Q: An arginine on a helix of the target sits between the heavy and light chains of an antibody Fv. The target is the BRCT domain of DNA ligase from Prochlorococcus marinus.

Target: QEKLQFSGKTFVITGTMPSLSRANLEELIEREGGKVNSSVSSKTNYLVAGEKPGNKLKKAKELGIKVINEQELMTLISN

Starting Fv: VH: QVQLVQSGAEVKKPGASVKVSCKAFGYDFTEYVIHWVRQAPGQGLEWVGWIRIELDSTRYAQKFQGRVTMTRDTSISTAYMELSRLRSDDTAVYYCARAGMLGGRRKISWGQGTMVTVSS VL: DIQMTQSPSSVSASVGDRVTIACQASQYIFYSLNWYQQRPGKAPQLLINKADRLASGVPSRFSGSGSGTDFTLTINSLQPEDFATYYCQQLLINHHTFGGGTKLEIK

The predicted pose of the binder on its target:
């Protein structure tokens, strides 16, 4: 039996999104079984990056973490 | 087979509280979110809130803030919704629901509903 | 709060007809919209998730379209079992608001 789409997946959110607040994005991710962490690690599945993403973007690129924007996240989310 | 079994009908007076249970079968209870939705007689659907079982974290519709509490007991795979300071317009069937997947497509499993009647 | 306006509130149709039901959000919700069917005395059943994705077990005569604020549920070649009430629901943020419903009645 299939789990929630983000079960076992971890996200880090950085920068400012064009439409949704950080709290909104966290709720959407959590509703689908994901977890939102404050820092990037080798176990991070996605970095959701907005404007002015800072050092988290650099670390995600160094670790080969998939980087997506707000629209891409919204495309992934199931209801 | 996923199954949600709710507690029986309740009759309450205004000002009282009600606690509806929703026992889950056939899946890993902690890996999902339980939604609560109500429907007054002859009326449309109204979302009450959800609880993420693993984290014991909740979100409630604004009109229920301060009156609703959603909890769970993972040892018996049961979610609860408690609504306090009841009024006659809280009379409704209350459903619990779990979103999941079957054959790669979204599937929502619903409890059978619990009628709560609030009358003076 | 995001308001969901559903139209029409009721529609009469015959078996074999094509029926469309509209749902409008008060603000942009991307594709975060579900459609439900509810028969009298029964719990709702998911028909469409994410605006246009058929849910498990739903016949292909049902389809959804739209994005942003304007969404449509279409039933092609109406069957006797399709006479029910239909609801849309936004799932973008906050209160996951349902539309007011559309009752589909046999003509």
């Amino acid at each position: 039996q299939e789990k929630l789409q983000f079960s076992g997946k971890t996200f880090v959110i950085t920068g400012t999104m064009p439409s949704l607040s950080r709290a909104n994005l966290e709720e959407l991710i959590e509703r689908e079984g994901g977890k939102v962490n404050s820092s990037v690690s080798s176990k991070t599945n996605y970095l959701v990056a907005g404007e002015k993403p800072g050092n988290k973007l650099k670390k995600a690129k160094e670790l080969g973490i998939k980087v997506i924007n707000e629209q891409e996240l919204m495309t992934l989310i199931s209801n | 087979q996923v199954q949600l079994v709710q507690s029986g009908a309740e009759v309450k007076k205004p000002g009282a509280s009600v606690k509806v249970s929703c026992k889950a079968f056939g899946y890993d209870f902690t890996e999902y979110v339980i939604h609560w939705v109500r429907q007054a007689p002859g009326q449309g659907l109204e979302w009450v809130g959800w609880i993420r079982i693993e984290l014991d974290s909740t979100r409630y519709a604004q009109k229920f803030q301060g009156r609703v509490t959603m909890t769970r007991d993972t040892s018996i795979s049961t979610a609860y919704m408690e609504l306090s300071r009841l009024r006659s317009d809280d009379t409704a069937v209350y459903y619990c629901a779990r979103a999941g997947m079957l054959g790669g497509r979204r599937k929502i499993s619903w409890g059978q509903g619990t009628m709560v009647t609030v009358s003076s | 709060d995001i308001q969901m306006t559903q139209s029409p509130s009721s529609v009469s149709a015959s078996v074999g007809d094509r029926v469309t039901i509209a749902c409008q959000a008060s603000q942009y919700i991307f594709y975060s919209l579900n459609w439900y069917q509810q028969r009298p005395g029964k719990a709702p059943q998911l028909l469409i998730n994410k605006a246009d994705r058929l849910a498990s077990g739903v016949p292909s005569r049902f389809s959804g379209s739209g994005s942003g604020t304007d969404f449509t549920l279409t039933i092609n070649s109406l069957q006797p079992e399709d006479f029910a009430t239909y609801y849309c629901q936004q799932l973008l943020i906050n209160h996951h608001t349902f539309g007011g419903g559309t009752k589909l009645e046999i003509k």

What surrounds that arginine?

A: It is R31, enclosed by H:V33, H:W50 and L:H96 and hydrogen-bonded to the L:L91 backbone. H: and L: mark the binder's heavy and light chains, each numbered sequentially; target residues have no prefix. All structures and outcomes here are computed rather than measured, and real binding may differ.

Q: Is H:E54→W/H:L102→V enhancing, neutral or detrimental?

A: Enhancing, by prediction, so this variant becomes the incumbent, the best design so far and the base for further substitutions. H:54 trades a salt bridge with K35 for packing against E30. H:V102 grazes Q1 and E2, where leucine had no stable contact, and the H:G103 backbone gains a hydrogen bond to E2. Neither substitution can be credited alone.

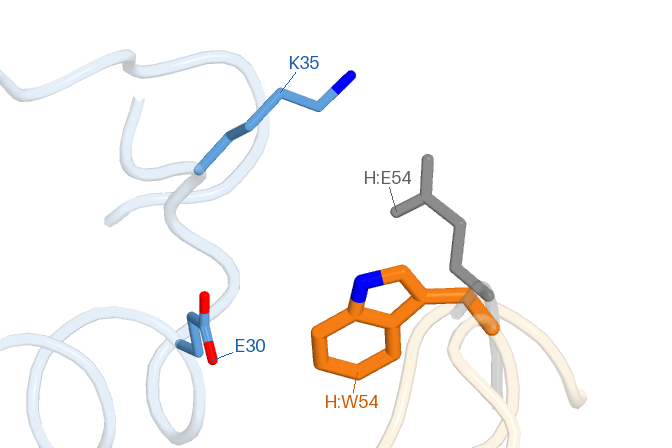
H:E54→W beside E30 and K35, with the old side chain gray, the new one orange and target residues blue. Only one of the repeated predictions is pictured each time, with dashes for its possible hydrogen bonds; the description keeps to bonds found in a majority of the models.

Q: Is binding preserved with H:M101→K/L:L92→F?

A: No, predicted binding is greatly reduced, and the incumbent stays. H:M101 lay lightly against Q1 through L4, and L:L92 rested on L20. The variant cannot be placed reliably on the target, so there are no new contacts to explain the drop.

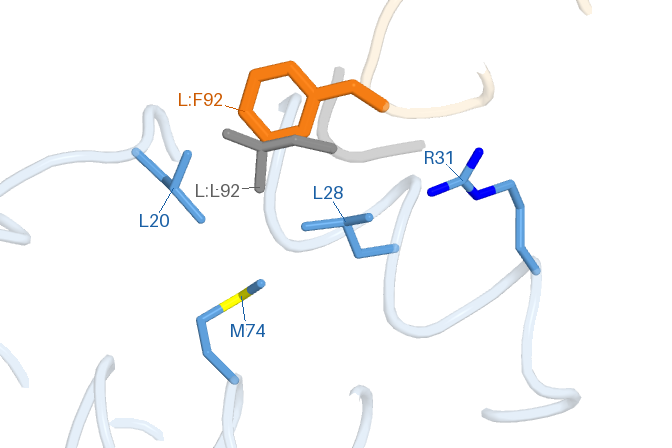
L:L92→F with L20, L28, R31 and M74.

Q: Does H:G100→V retain, exceed or fall short of the incumbent's binding?

A: It falls short in the prediction and is set aside. Glycine only brushed L4, whereas valine packs against E2, and H:R98 gains a salt bridge to that glutamate. However, the H:G103 and H:G104 backbones lose their hydrogen bonds to E2, and H:W54 leaves E30, losses that may outweigh the gains.

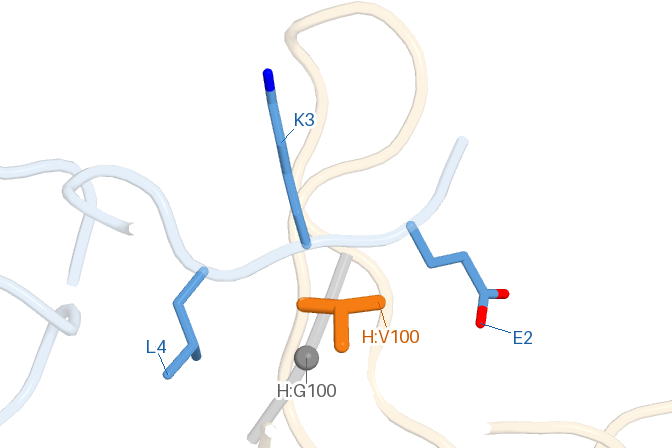
H:G100→V with E2, K3 and L4.

Q: Does L:F30→Y/L:H95→P make a weaker or a stronger binder?

A: A stronger one, as modelled, and both substitutions are kept. The ring at L:30 stays against Q71 and M74, leaves S19, and now packs against and hydrogen-bonds to E70, whose carboxylate suits a tyrosine hydroxyl. Neither residue at L:95 holds the target, though proline may stiffen its loop. Their contributions cannot be separated.

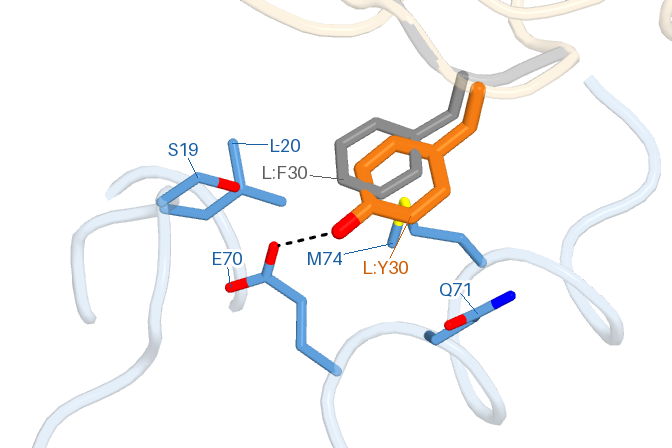
L:F30→Y with S19, E70, Q71 and M74.

Q: How does predicted affinity change with H:G100→V on this incumbent?

A: Predicted affinity rises, and the valine is carried forward. Again a glancing touch on L4 gives way to packing against E2, and H:R98 gains its salt bridge. This time H:G104 loses no hydrogen bond, and H:W54 picks up L4. The reversal suggests that the valine's value depends on the light-chain background, perhaps through how the Fv sits.

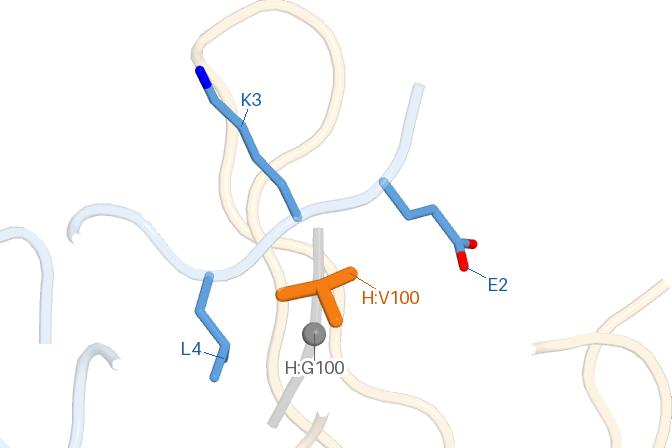
H:G100→V beside E2, K3 and L4.

Q: What is the expected effect of H:W54→G/H:R106→K/L:N34→S?

A: It is expected to enhance binding, and all three join the incumbent. H:R106 formed a salt bridge with E32 but lay near the positive R31; lysine does neither and keeps the hold on N79. H:G54 gives up packing on L4 and G33, while H:R52 regains hydrogen bonds to the E30 and G33 backbones. L:34 skims N79 either way. Less repulsion and more room for H:R52 are both plausible causes.

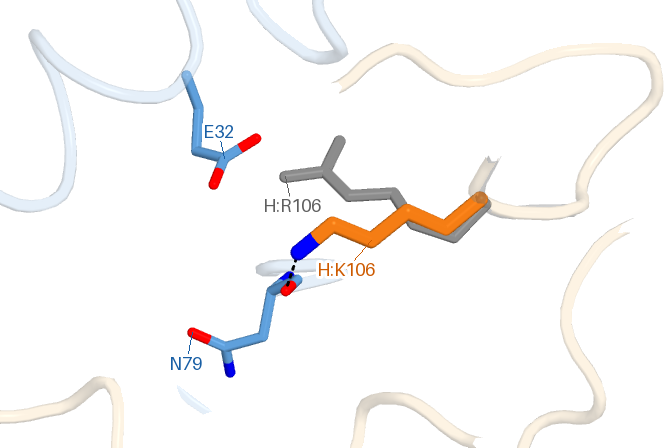
H:R106→K with E32 and N79.

Q: How would you classify H:R98→I/H:K107→F/L:K50→L?

A: As strongly detrimental to predicted affinity, so it is dropped. H:R98 and H:K107 both formed salt bridges with E2, and their hydrophobic replacements find no lasting partner. Leucine at L:50 still touches S78 but cannot donate lysine's hydrogen bonds to the T75 and I77 backbones. Losing these polar contacts together probably explains the fall.

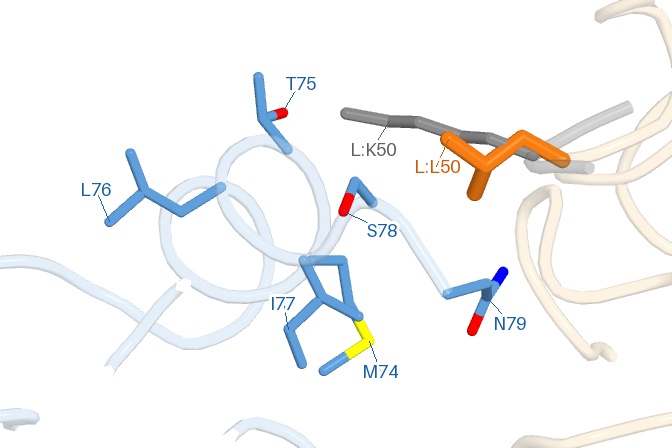
L:K50→L with the target stretch from M74 to N79.

Q: Does L:N94→G preserve binding?

A: Yes, predicted binding is essentially preserved, and the incumbent stands. Asparagine only grazed E27, and glycine has no stable contact. Elsewhere, H:K106 releases N79 as the L:L91 backbone engages it. The side chain at L:94 seems to contribute little.

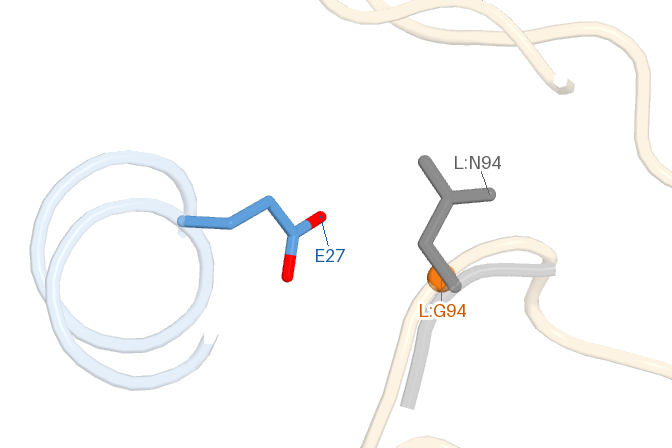
L:N94→G beside E27.

Q: Does H:V33→L/H:V102→Q/L:N49→K match, exceed or trail the incumbent?

A: It trails far behind in predicted binding and is discarded. H:L33 packs against R31, which valine only brushed, but H:Q102 loses the packing on E2. The framework residue L:49 exchanges a hydrogen bond to the S78 backbone for a faint touch on N79. H:W50 and L:H96 also lose hydrogen bonds to E27, suggesting a disturbance across the site.

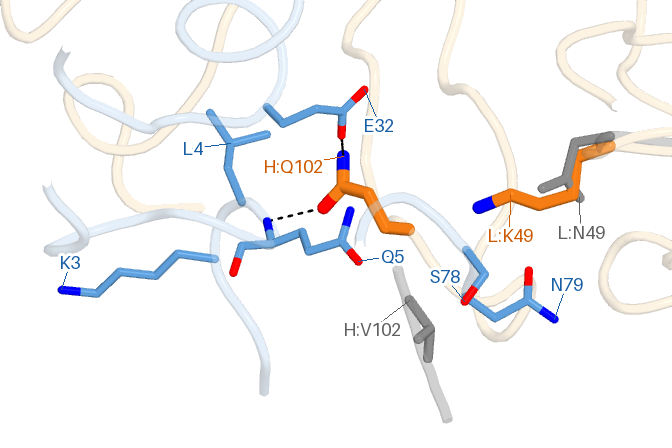
H:V102→Q/L:N49→K near K3, Q5, S78 and N79, with the old binder laid onto the new pose.

Q: Is the binder weaker or stronger with H:M101→E?

A: It is predicted to be equivalent, so methionine stays. The backbone-to-backbone hydrogen bond with K3 survives, while glutamate lies against Q5 and replaces packing on S78 with a hydrogen bond. These gains may offset contacts lost elsewhere, including that of L:S32 with N79.

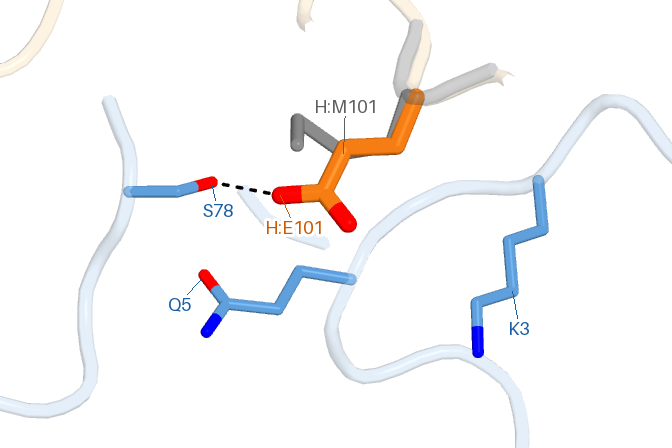
H:M101→E with K3, Q5 and S78.

Q: Describe the change in predicted affinity from H:M101→Y/L:S32→L/L:L92→F.

A: Predicted affinity falls, and none is kept. Each larger side chain adds packing: H:Y101 on Q5, L:L32 on M74 and L:F92 on S19. But L:32 and H:K106 lose their hydrogen bonds to N79, and H:K107 its salt bridge with E2. The extra bulk apparently does not repay those polar losses.

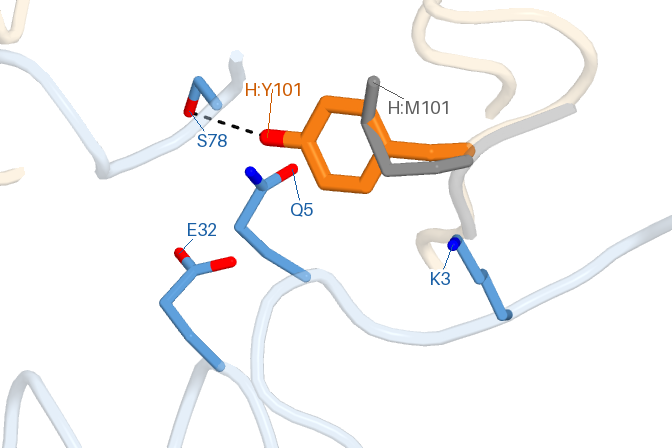
H:M101→Y with K3, Q5, E32 and S78.

Q: Briefly, what should H:A99→I/H:V100→N do to binding?

A: It is expected to diminish binding sharply, leaving the incumbent in place. H:99 hardly reaches L4 as either residue. Asparagine at H:100 loses valine's packing on E2 and merely skims Q1. The H:R98 salt bridge and the H:M101 backbone bond to K3 also disappear, so CDR-H3 has probably shifted.

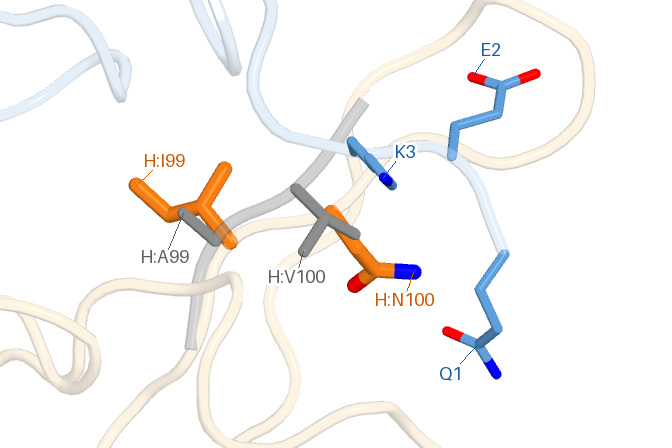
H:A99→I/H:V100→N with Q1, E2 and K3.

Q: Is H:R52→I/L:S32→F/L:N49→Y enhancing, neutral or detrimental?

A: Severely detrimental in the prediction, and it is not adopted. All three original residues made hydrogen bonds: H:R52 to the E30, G33 and G34 backbones, L:S32 to N79, and L:N49 to the S78 backbone. The replacements seem poorly suited to those roles, but without a trustworthy pose their contacts are unknown.

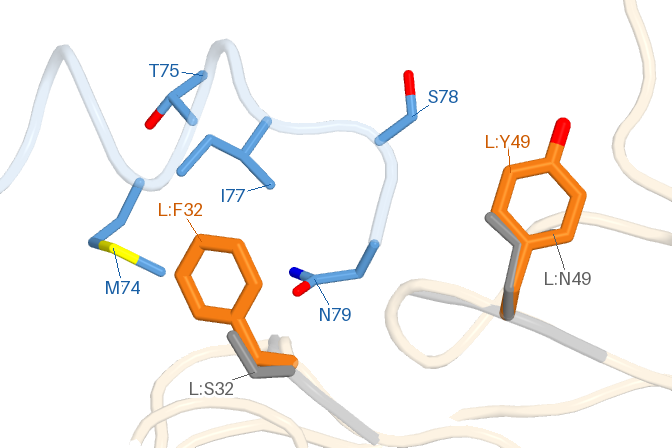
L:S32→F/L:N49→Y near M74, S78 and N79, with the variant laid onto the earlier design's pose.

Q: Is binding maintained with H:M101→K/H:K106→Y?

A: No, modelled binding is reduced, so the incumbent remains. H:K101 keeps the backbone bond with K3 and hydrogen-bonds to S78 instead of packing there. H:Y106 still lies against N79, but its hydrogen bond moves to E32. The cost may lie elsewhere, as H:W50 and L:H96 lose their bonds to E27, and L:S32 its bond to N79.

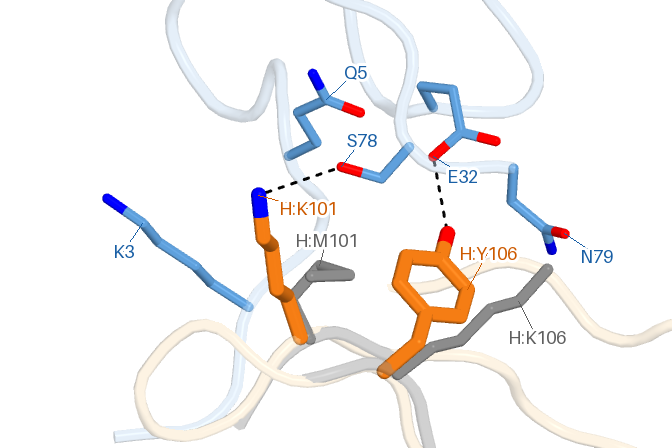
H:M101→K/H:K106→Y with K3, E32, S78 and N79.

Q: Where does H:R98→Y/H:V100→N stand against the incumbent?

A: Far short of it in computed binding, so it is set aside. Both new residues hydrogen-bond to the E2 backbone, with tyrosine against L4 and asparagine against E2 and K3. Yet the H:98 salt bridge is gone, and H:Y32 loses its hold on E2, K3 and L4. The new contacts seem to displace more valuable ones.

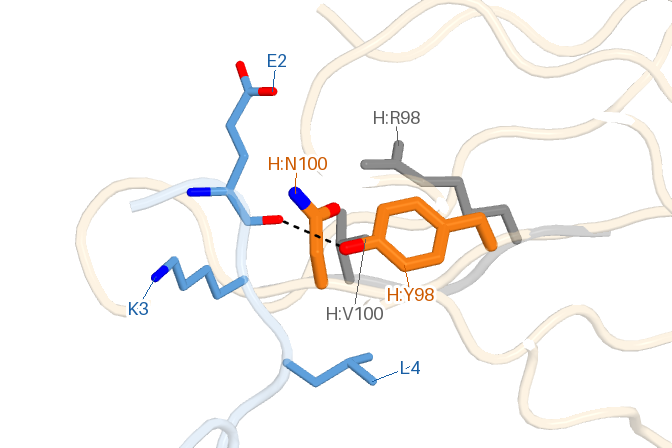
H:R98→Y/H:V100→N with E2, K3 and L4.

Q: Does H:Y32→F weaken or strengthen the binder?

A: Neither; predicted binding is about the same, and tyrosine stays. Phenylalanine lacks the hydrogen bond to the E2 backbone but packs against E2 as well as K3 and L4. The ring appears to matter more than the hydroxyl.

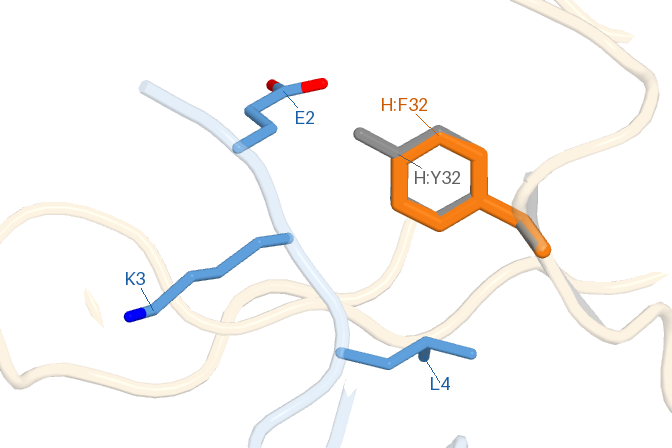
H:Y32→F with E2, K3 and L4.

Q: What happens to predicted affinity with L:Y30→T/L:N49→Q?

A: Predicted affinity falls, and the incumbent is unchanged. Glutamine keeps asparagine's bond to the S78 backbone, but threonine loses the ring's contacts with E70, Q71 and M74. L:H96 also loses hydrogen bonds to E27 and R31. The missing ring is a likely cause, though it is not tested alone.

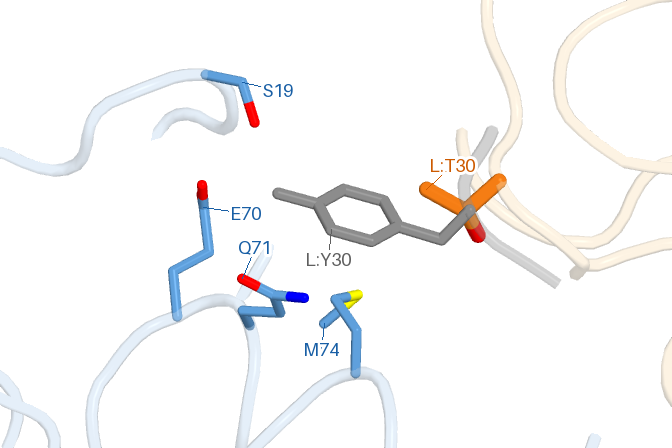
L:Y30→T with S19, E70, Q71 and M74.

Q: What effect is expected from H:R98→K/L:H96→K?

A: A large loss of binding is expected, and neither is kept. H:K98 retains the charge but loses the salt bridge with E2, as does H:K107. L:H96 hydrogen-bonded to both E27 and R31; lysine forms a salt bridge with E27 but brings positive charge close to R31. Shorter reach at one position and repulsion at the other may both contribute.

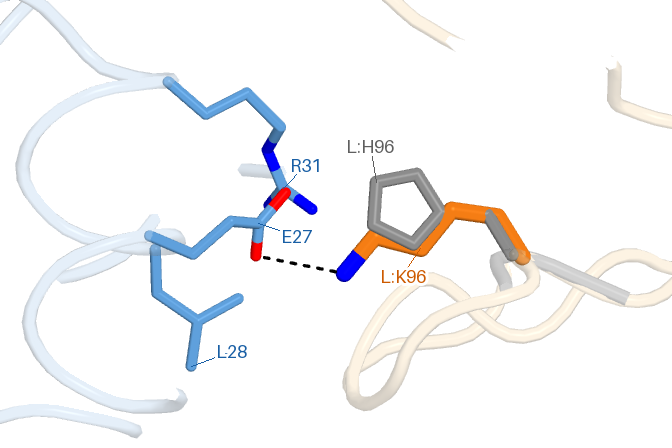
L:H96→K with E27, L28 and R31.

Q: Which design ranks best overall?

A: The incumbent, carrying H:E54→G/H:G100→V/H:L102→V/H:R106→K/L:F30→Y/L:N34→S/L:H95→P. Its predicted binding is far better than the start's, and its interface is modelled with confidence.

Its sequence: VH: QVQLVQSGAEVKKPGASVKVSCKAFGYDFTEYVIHWVRQAPGQGLEWVGWIRIGLDSTRYAQKFQGRVTMTRDTSISTAYMELSRLRSDDTAVYYCARAVMVGGRKKISWGQGTMVTVSS VL: DIQMTQSPSSVSASVGDRVTIACQASQYIYYSLSWYQQRPGKAPQLLINKADRLASGVPSRFSGSGSGTDFTLTINSLQPEDFATYYCQQLLINPHTFGGGTKLEIK

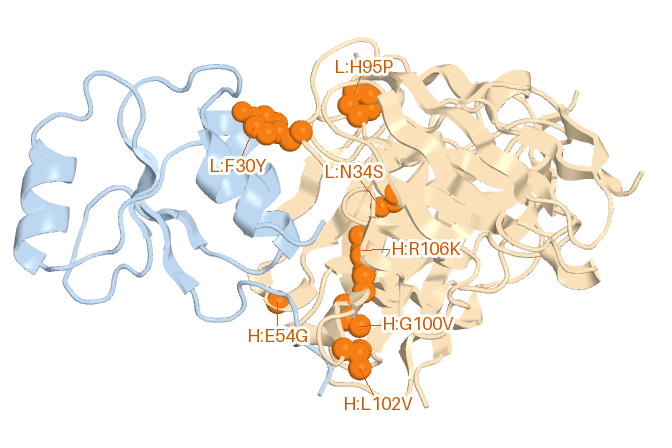
The whole final complex, target pale blue and binder pale orange, with side chains that differ from the start as orange spheres.

Q: What does this target want from a binder?

A: Around E2, the predictions favor salt bridges from H:R98 and H:K107 and compact valines at H:100 and H:102, although H:V100 helps only once L:Y30 and L:P95 are present. Against K3 and L4, either tyrosine or phenylalanine serves at H:32.

Along the R31 helix, they favor the rings of H:W50 and L:H96, with H:R52 donating hydrogen bonds to the backbone at the helix end. Toward the C-terminus, they favor tyrosine at L:30 against E70 and M74, leucine at L:92 against L20 and M74, and hydrogen bonding from L:S32, L:N49, L:K50 and H:K106 to the stretch from T75 to N79.

Glycine at L:94 and glutamate at H:101 are tolerated. The predictions disfavor positive charge beside R31, asparagine at H:100, and hydrophobic bulk in place of polar contacts, though each of these warnings rests on variants with several substitutions.